The binder covers a surface of a STAS domain-containing protein where the N-terminal strand runs beside a helix, mixing hydrophobic side chains with charged and polar ones. The binder is a nanobody, and residues are numbered sequentially along each chain rather than by an antibody scheme. Structures and outcomes alike are predictions from a modelled interface, not measurements.

Target sequence: MGKFILKTDSAKKIVNIELEGTFTEEDGLKSIQAYQETINPITPSEYLLDIDCRKLNVTAPDVVPLLEGCFLMFKKDGFDKVKLTLESNPVLKMQLARLGRKAGLENLDIISL

Starting nanobody: EVQLLESGGGEVQPGGSLRLSCAASGFDFSSSLMSWYRQAPGKQREWVSTINSFGLIGYAESVKGRFTISRDNAKNTLYLQMSSLRAEDTAVYYCAKGGVTMSFNFGTDDNDYWGQGTLVTVKP

The predicted pose of the binder on its target:
């Protein structure tokens, strides 16, 4: 079972996303709908996109392709900075850094706690 | 009053094709996430496909390459083109309107409204 939470702090210019548990493709489409509605009225280049994936189940085979698609979307939207926080997982951190570079997302900061 | 009315179901031979329609009324269709689900006898309802209001589309693995979801916002109609049908595709197919929320639990059914369903039977 999983969870998606999206919040915007317009004073601090932060879009916060929290992801927990196991993510299906259906869940991803709902999350992207919410994301697109949130960023439509703002200027993403003024905002930090702060994504907390510490409780996300990353063992599912669909997680990496989903995150690659998201990186392409974030590149297109043009955020000032994208921060992605993981539970301690150096292999996944390296994999996601490669995917970010492949998508052209050069302002991606991946933090493994 | 929100209404979703599916049509286009019927009997078909394996390998055949059907096109399902869902006529929508009572809400802003063009801004809504819309989905197809199906329920075979004795089984839980399962997700088939979703199209969001920004044009992003997803499919269940079991139907990828065979089913195509589309929408016509001018006609307030959702479609499911089904091809290469198999016996395991036999089910009642439901149209669903998704809600918009900034917080939701994965794997739970959070669709606002459901149609009555249309039966698709793929004969052996």
């Amino acid at each position: 079972m999983g969870k998606f939470i999206l919040k915007t702090d317009s004073a601090k210019k932060i879009v916060n996303i929290e992801l927990e548990g196991t993510f299906t493709e259906e869940d991803g489409l709902k999350s992207i709908q919410a994301y697109q509605e949130t960023i439509n009225p703002i200027t993403p280049s003024e905002y930090l996109l702060d994504i907390d994936c510490r409780k996300l189940n990353v063992t599912a085979p669909d997680v990496v392709p989903l995150l690659e698609g998201c990186f392409l979307m974030f590149k297109k939207d043009g955020f000032d900075k994208v921060k992605l926080t993981l539970e301690s997982n150096p292999v996944l951190k390296m994999q996601l850094a490669r995917l970010g570079r492949k998508a052209g997302l050069e302002n991606l900061d991946i933090i493994s706690l | 009053e929100v209404q979703l009315l599916e049509s286009g179901g019927g009997e078909v031979q394996p390998g055949g094709s059907l096109r399902l329609s869902c006529a929508a009324s009572g809400f802003d269709f063009s801004s809504s996430l819309m989905s197809w689900y199906r329920q075979a006898p004795g089984k839980q309802r399962e997700w088939v496909s979703t199209i969001n209001s920004f044009g992003l589309i997803g499919y269940a693995e079991s139907v990828k390459g065979r089913f195509t979801i589309s929408r016509d916002n001018a006609k307030n109609t959702l479609y499911l083109q089904m091809s290469s049908l198999r016996a395991e595709d036999t089910a009642v197919y439901y149209c669903a309107k998704g809600g918009v929320t900034m917080s939701f639990n994965f794997g739970t059914d959070d669709n606002d409204y459901w149609g009555q369903g249309t039966l698709v039977t793929v004969k052996p």

At the start, the binder's CDR3 follows the strand, with Met102, Phe104 and Phe106 making backbone hydrogen bonds to target Leu6, Phe4 and Gly2, respectively. CDR1 and CDR2 cover the target helix from Leu29 to Glu37, while framework residues Tyr37, Trp47 and Lys64 meet its acidic end at Glu25 and Glu26. Each candidate is made from and compared with the parent sequence, the best design so far.

Note on Phe54→Asn: predicted binding goes down. In the parent sequence, this CDR2 ring lies against Gln33, Gln36 and Glu37 of the target helix. The candidate has no reliable pose, so its contacts are unknown, but a short amide probably cannot cover those long side chains as a ring does. Phe54 stays.

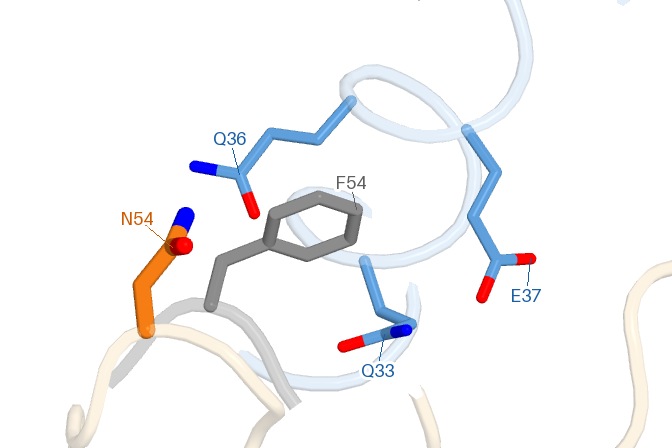
Phe54→Asn beside target Gln33, Gln36 and Glu37, with the old side chain gray, the new one orange and target residues blue. Only one of the repeated predictions is pictured each time, with dashes for its possible hydrogen bonds; the description keeps to bonds found in a majority of the models.

As a result of Phe104→Ile, predicted affinity decreases sharply. Binder Phe104 pairs its backbone with target Phe4 and rests against target Phe4, Lys30 and Ser31, bridging strand and helix. With isoleucine, the complex cannot be modelled with confidence. Branching right next to the backbone may fit this junction poorly, and the mutation is dropped.

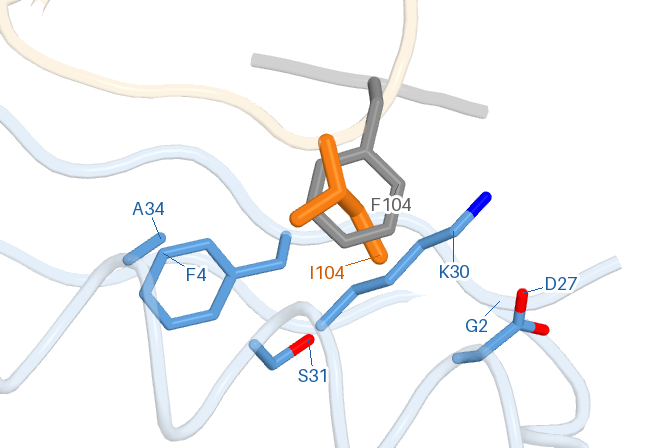
Phe104→Ile among target Gly2, Phe4, Asp27, Lys30, Ser31 and Ala34.

Ile57→Asn/Phe104→Leu is predicted to leave complex formation largely unaffected. CDR2 position 57 only grazes target Glu25 and Leu29, before and after. Binder Leu104 keeps the backbone bond to target Phe4 and the packing against Phe4 and Lys30, though not target Ser31. Leucine branches farther from the backbone than isoleucine, which may explain its acceptance, although it is not tested alone. Neither mutation is kept.

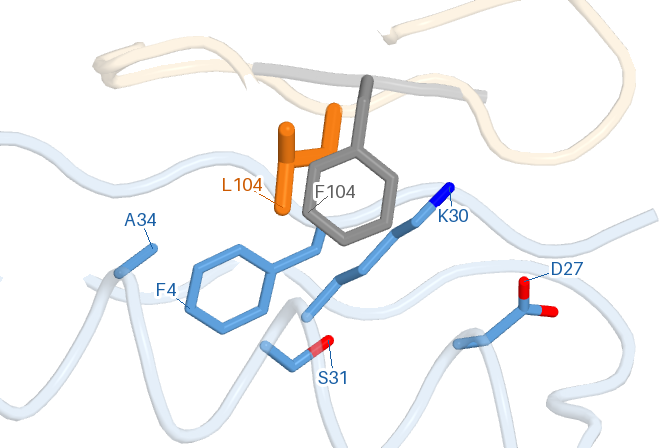
Phe104→Leu with target Phe4, Asp27, Lys30, Ser31 and Ala34.

With Phe106→Asp, the modelled hold of the binder on the target is about unchanged. The CDR3 phenylalanine touches target Gly2, Phe4, Phe23 and Asp27 and bonds to the Gly2 backbone, whereas aspartate makes no lasting contact. Elsewhere, binder Ser31 gains a backbone hydrogen bond to target Gln33. The contacts do not readily explain why so large a loss costs so little. The parent sequence stands.

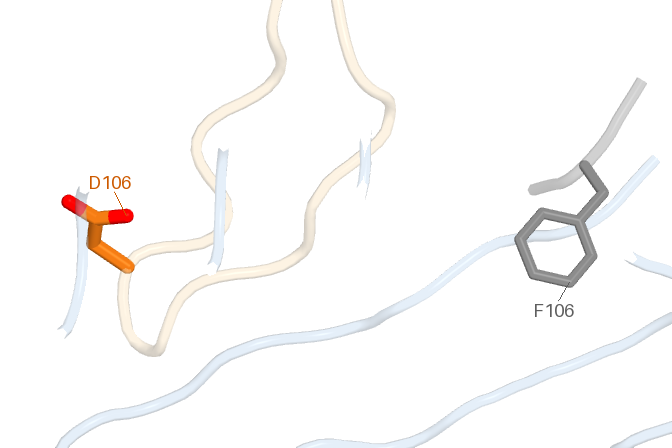
Phe106→Asp, with the earlier binder laid onto the new pose.

Note on Phe54→Thr: computed binding falls. No dependable pose shows what replaces the ring's contacts with target Gln33, Gln36 and Glu37. Threonine and asparagine are both small and polar, so their shared outcome suggests that this stretch of helix prefers a broad, nonpolar partner. Phe54 is retained.

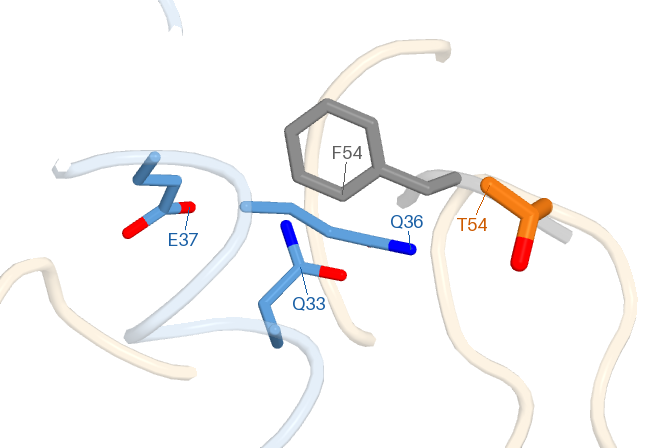
Phe54→Thr next to target Gln33, Gln36 and Glu37.

As a result of Ser31→Ile, expected affinity drops steeply. This CDR1 serine sits at the rim, just brushing target Gln33 and Glu37, and the candidate cannot be placed reliably. A bulky hydrophobic group may crowd the polar rim or disturb the loop, but such light contacts do not establish a cause. The serine stays.

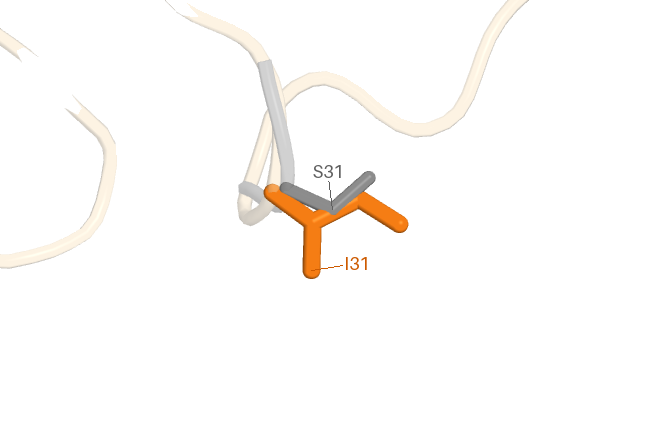
Ser31→Ile, with the candidate laid onto the pose of the parent sequence.

Asn52→Thr/Asn105→Leu is predicted to favor complex formation. In CDR2, Thr52 keeps the asparagine's contact with target Gln33 and adds Leu29. In CDR3, Asn105 only skims target Gly2 and Lys3, while Leu105 settles against Lys3. Binder Ser31 also gains a backbone hydrogen bond to target Gln33. Added nonpolar contact is a plausible reason, but neither mutation can take the credit alone. Both enter the parent sequence.

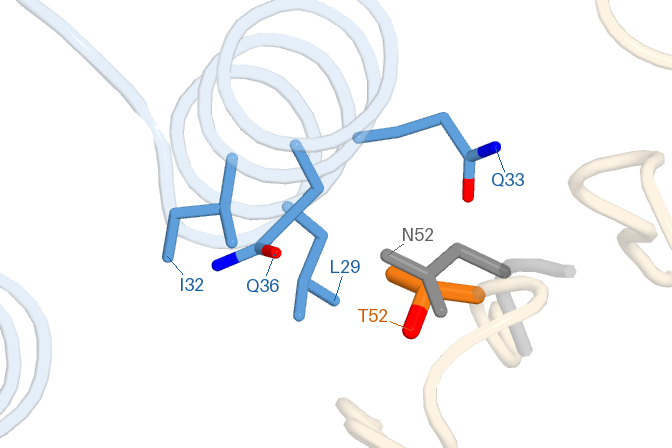
Asn52→Thr with target Leu29, Ile32, Gln33 and Gln36.

With Tyr59→Arg, the binder's predicted hold on the target loosens. Both residues at this CDR2 position make only glancing contact with target Glu25, and the arginine forms no salt bridge despite its opposite charge. The contacts leave the decline unexplained, and Tyr59 remains.

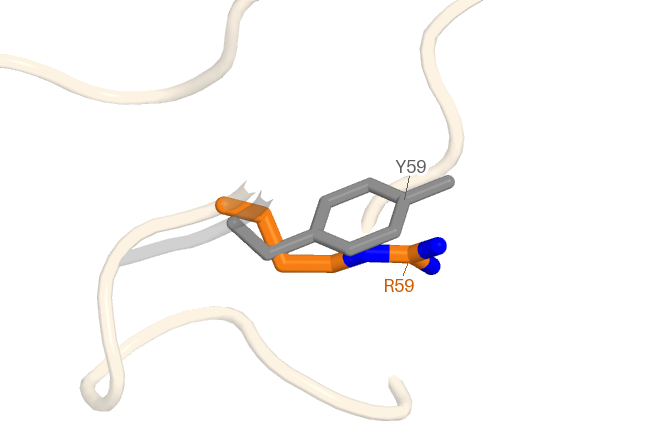
Close-up of Tyr59→Arg on the binder.

Note on Leu56→Glu: modelled binding goes down by a wide margin. CDR2 Leu56 leans on target Ile32. Glutamate preserves that contact and even adds a hydrogen bond to target Gln36, but binder Val100 loses its contact with target Glu37. One hydrogen bond may not repay the cost of putting a carboxylate against a hydrophobic patch on an already acidic helix. The candidate is set aside.

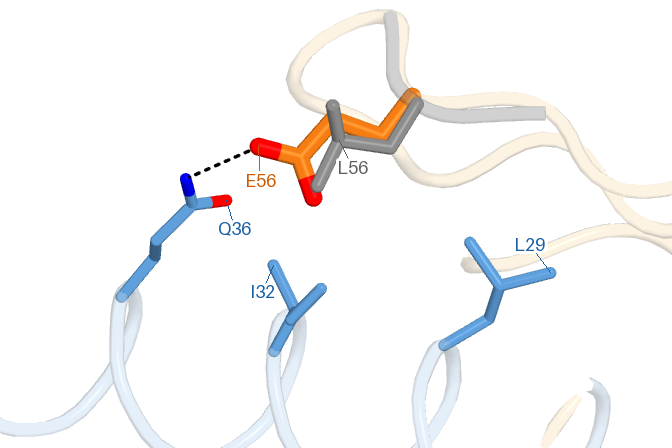
Leu56→Glu beside target Leu29, Ile32 and Gln36.

As a result of Thr52→Tyr/Ser103→Trp, computed affinity decreases greatly. In the parent sequence, Thr52 fits against target Leu29 and Gln33, and CDR3 Ser103 against Ile5 of the target strand. No trustworthy pose emerges with the two large aromatics. Either could overfill its space, and the pair does not reveal which matters. Neither is carried forward.

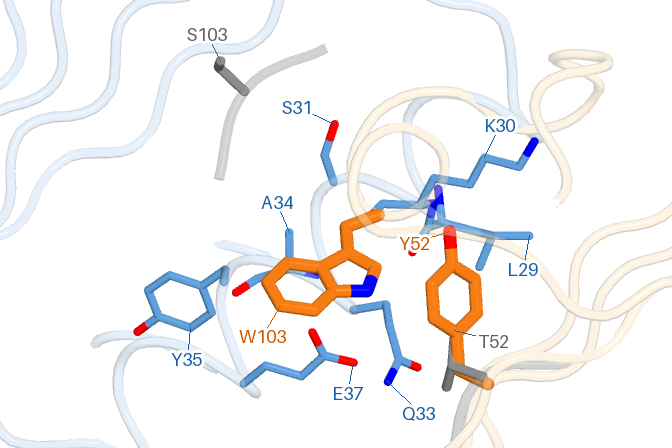
Thr52→Tyr/Ser103→Trp laid onto the earlier pose, near target residues including Leu29, Lys30, Gln33, Ala34 and Glu37.

Thr50→Trp is predicted to strongly disfavor complex formation. Thr50 in CDR2 sits against target Leu29, and the tryptophan candidate has no well-defined binding geometry. Since binder Thr52 meets the same leucine, there is probably little room for an indole ring. Thr50 is kept.

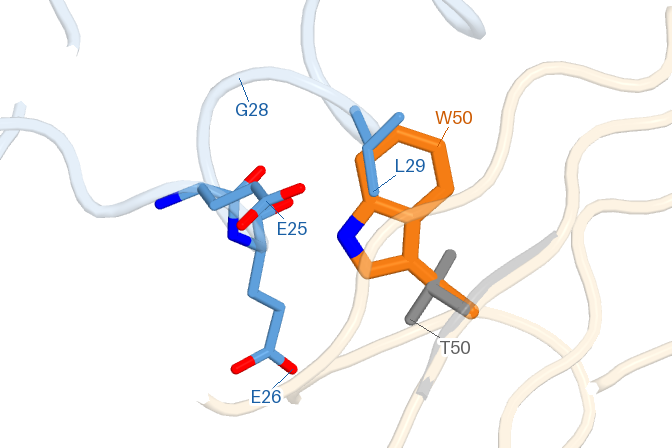
Thr50→Trp laid onto the earlier pose, with target Glu25, Glu26, Gly28 and Leu29.

With Leu105→Glu, the expected hold on the target is essentially the same. Leucine's packing against target Lys3 gives way to faint contact with Gly2 and Lys3, with no salt bridge. This packing therefore seems dispensable, which hints that Thr52 matters more in the earlier paired gain, without proving it. Leu105 stays in the parent sequence.

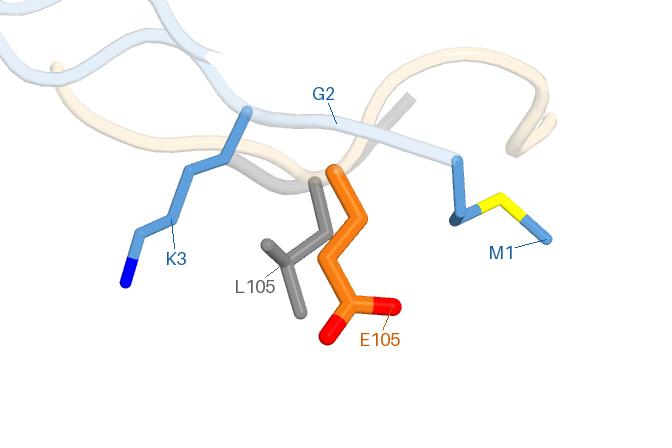
Leu105→Glu alongside target Met1, Gly2 and Lys3.

Note on Ser31→Asn/Leu33→Val: predicted binding goes far down. Before these CDR1 mutations, binder Ser31 makes a backbone hydrogen bond to target Gln33, and binder Leu33 lies across target Lys30 and Gln33. Afterward, the pose is too uncertain to read. Valine may fall short of the helix, or position 31 may resist a larger residue, as the isoleucine result suggests. Both mutations are discarded.

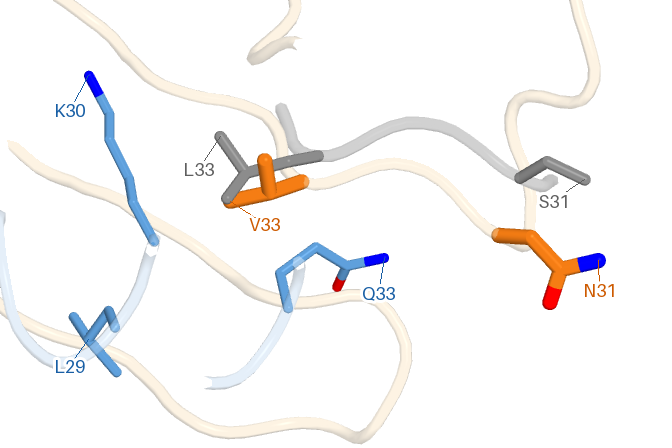
Ser31→Asn/Leu33→Val with target Leu29, Lys30 and Gln33.

As a result of Gly99→Arg, predicted affinity increases. Neither residue at this CDR3 position makes a persistent contact with the target. Farther along the loop, however, Met102 gains packing against target Ala34 and Phe104 against target Ser31, while the binder's own Ser31 loses its backbone bond to target Gln33. The benefit looks indirect, perhaps because replacing a flexible glycine steadies the loop. Arg99 joins the parent sequence.

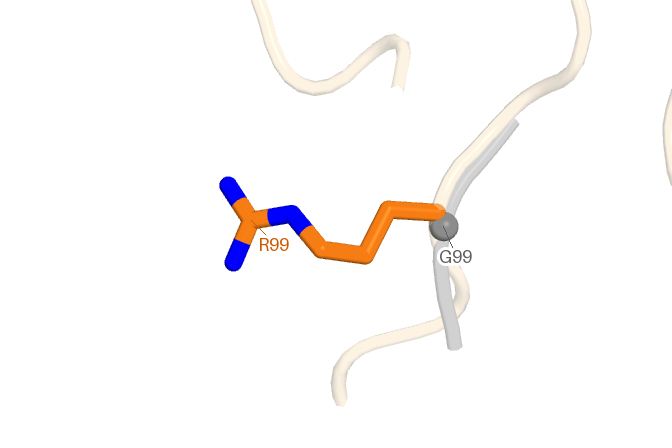
Close-up of Gly99→Arg on the binder.

Tyr59→Phe is expected to leave complex formation much as it is. Tyrosine scarcely reaches target Glu25, whereas Phe59 makes a backbone hydrogen bond to it, and binder Ser31 recovers its bond to target Gln33. The hydroxyl appears unnecessary, though the arginine result suggests that the ring is useful. The parent sequence keeps Tyr59.

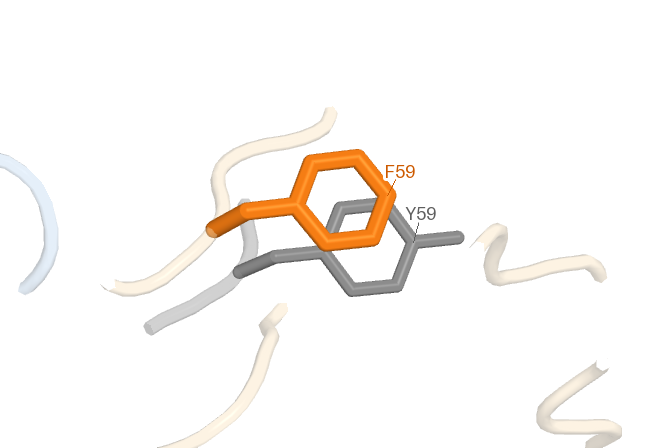
Close-up of Tyr59→Phe on the binder.

With Phe104→Met, the modelled hold on the target tightens greatly. Methionine retains the backbone bond to target Phe4 and the packing against Phe4 and Lys30, but gives up target Ser31. Binder Val100 and Phe106 gain contact with target Lys30, and binder Phe54 with target Glu37. Meanwhile, binder Lys64 loses its salt bridge to target Glu25, and Phe106 leaves target Lys3.

A flexible, unbranched chain may fit between strand and helix in a way that lets neighboring residues settle closer. That reading agrees with leucine being tolerated and isoleucine faring badly. Met104 is carried forward.

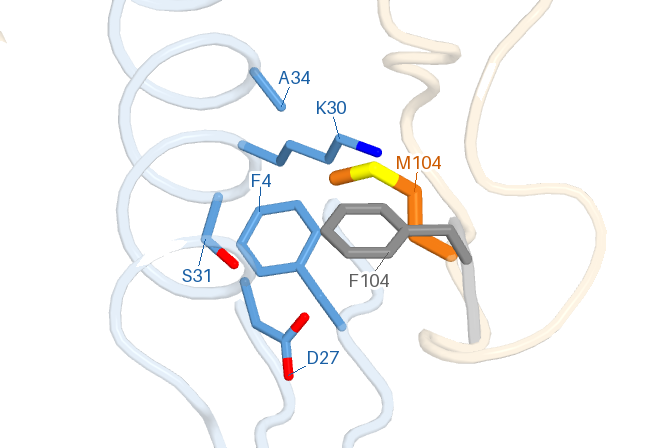
Phe104→Met among target Phe4, Asp27, Lys30, Ser31 and Ala34.

Note on Leu56→His: computed binding stays roughly put. Leucine contacts target Leu29 and Ile32, while histidine shifts to Ile32 and Gln36, and the salt bridge from binder Lys64 to target Glu25 returns. Since a polar but mostly neutral ring is accepted, glutamate's penalty here probably reflects its negative charge. Leu56 remains.

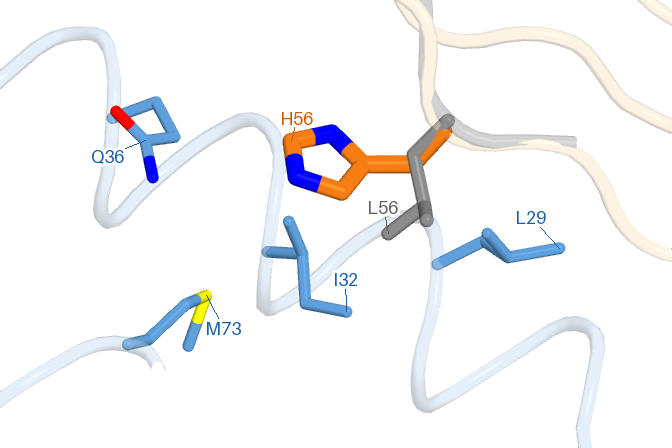
Leu56→His with target Leu29, Ile32, Gln36 and Met73.

Following Met102→Glu, predicted affinity holds about level. Glutamate keeps both the backbone bond and the packing with target Leu6, but loses Ala34. Binder Ser31 regains its bond to target Gln33 and binder Lys64 its salt bridge to target Glu25, while binder Thr52 slips off Gln33. Backbone pairing seems to matter more than side-chain identity at this CDR3 position. The mutation is not adopted.

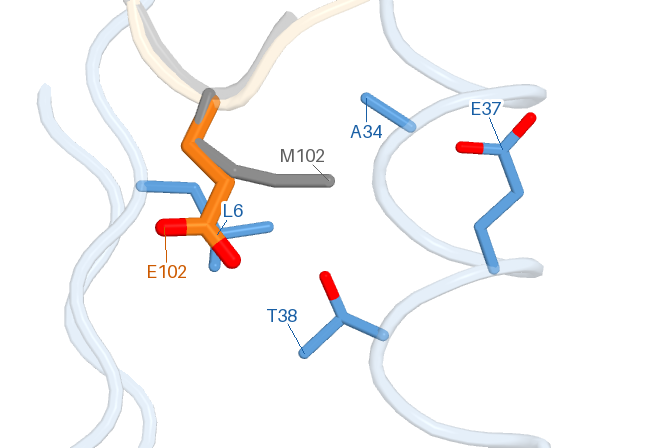
Met102→Glu beside target Leu6, Ala34, Glu37 and Thr38.

The best design overall carries Asn52→Thr/Gly99→Arg/Phe104→Met/Asn105→Leu. It is predicted to bind far better than the starting nanobody, and its interface is modelled with confidence.

Final nanobody: EVQLLESGGGEVQPGGSLRLSCAASGFDFSSSLMSWYRQAPGKQREWVSTITSFGLIGYAESVKGRFTISRDNAKNTLYLQMSSLRAEDTAVYYCAKGRVTMSMLFGTDDNDYWGQGTLVTVKP

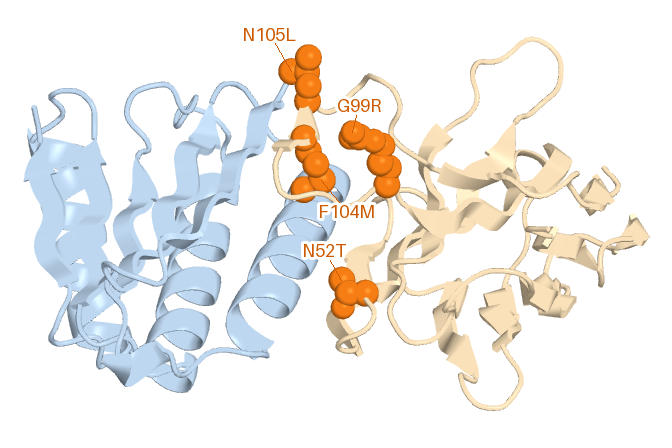
The whole final complex, with the target pale blue, the binder pale orange and side chains that differ from the start as orange spheres.

Against this target, the predictions favor a CDR3 that pairs its backbone with the N-terminal strand, particularly through binder positions 102 and 104 opposite target Leu6 and Phe4. Position 104 does best with flexible, hydrophobic methionine against target Phe4 and Lys30. Binder positions 102, 105 and 106 are more forgiving, each accepting an acidic residue when changed alone. Arginine is preferred to glycine at 99, apparently through an effect on the loop.

Along the helix, the predictions favor compact threonines at binder positions 50 and 52 against target Leu29, phenylalanine at 54 over target Gln33, Gln36 and Glu37, and leucine or histidine at 56 against target Ile32. They also support keeping binder Ser31, Leu33 and an aromatic ring at 59. Framework Tyr37 and Trp47 cover the acidic end of the helix, though no candidate tests them. The changes predicted to hurt are isoleucine at 31 or 104, tryptophan at 50, small polar residues at 54, glutamate at 56, arginine at 59, and large aromatics introduced together at 52 and 103.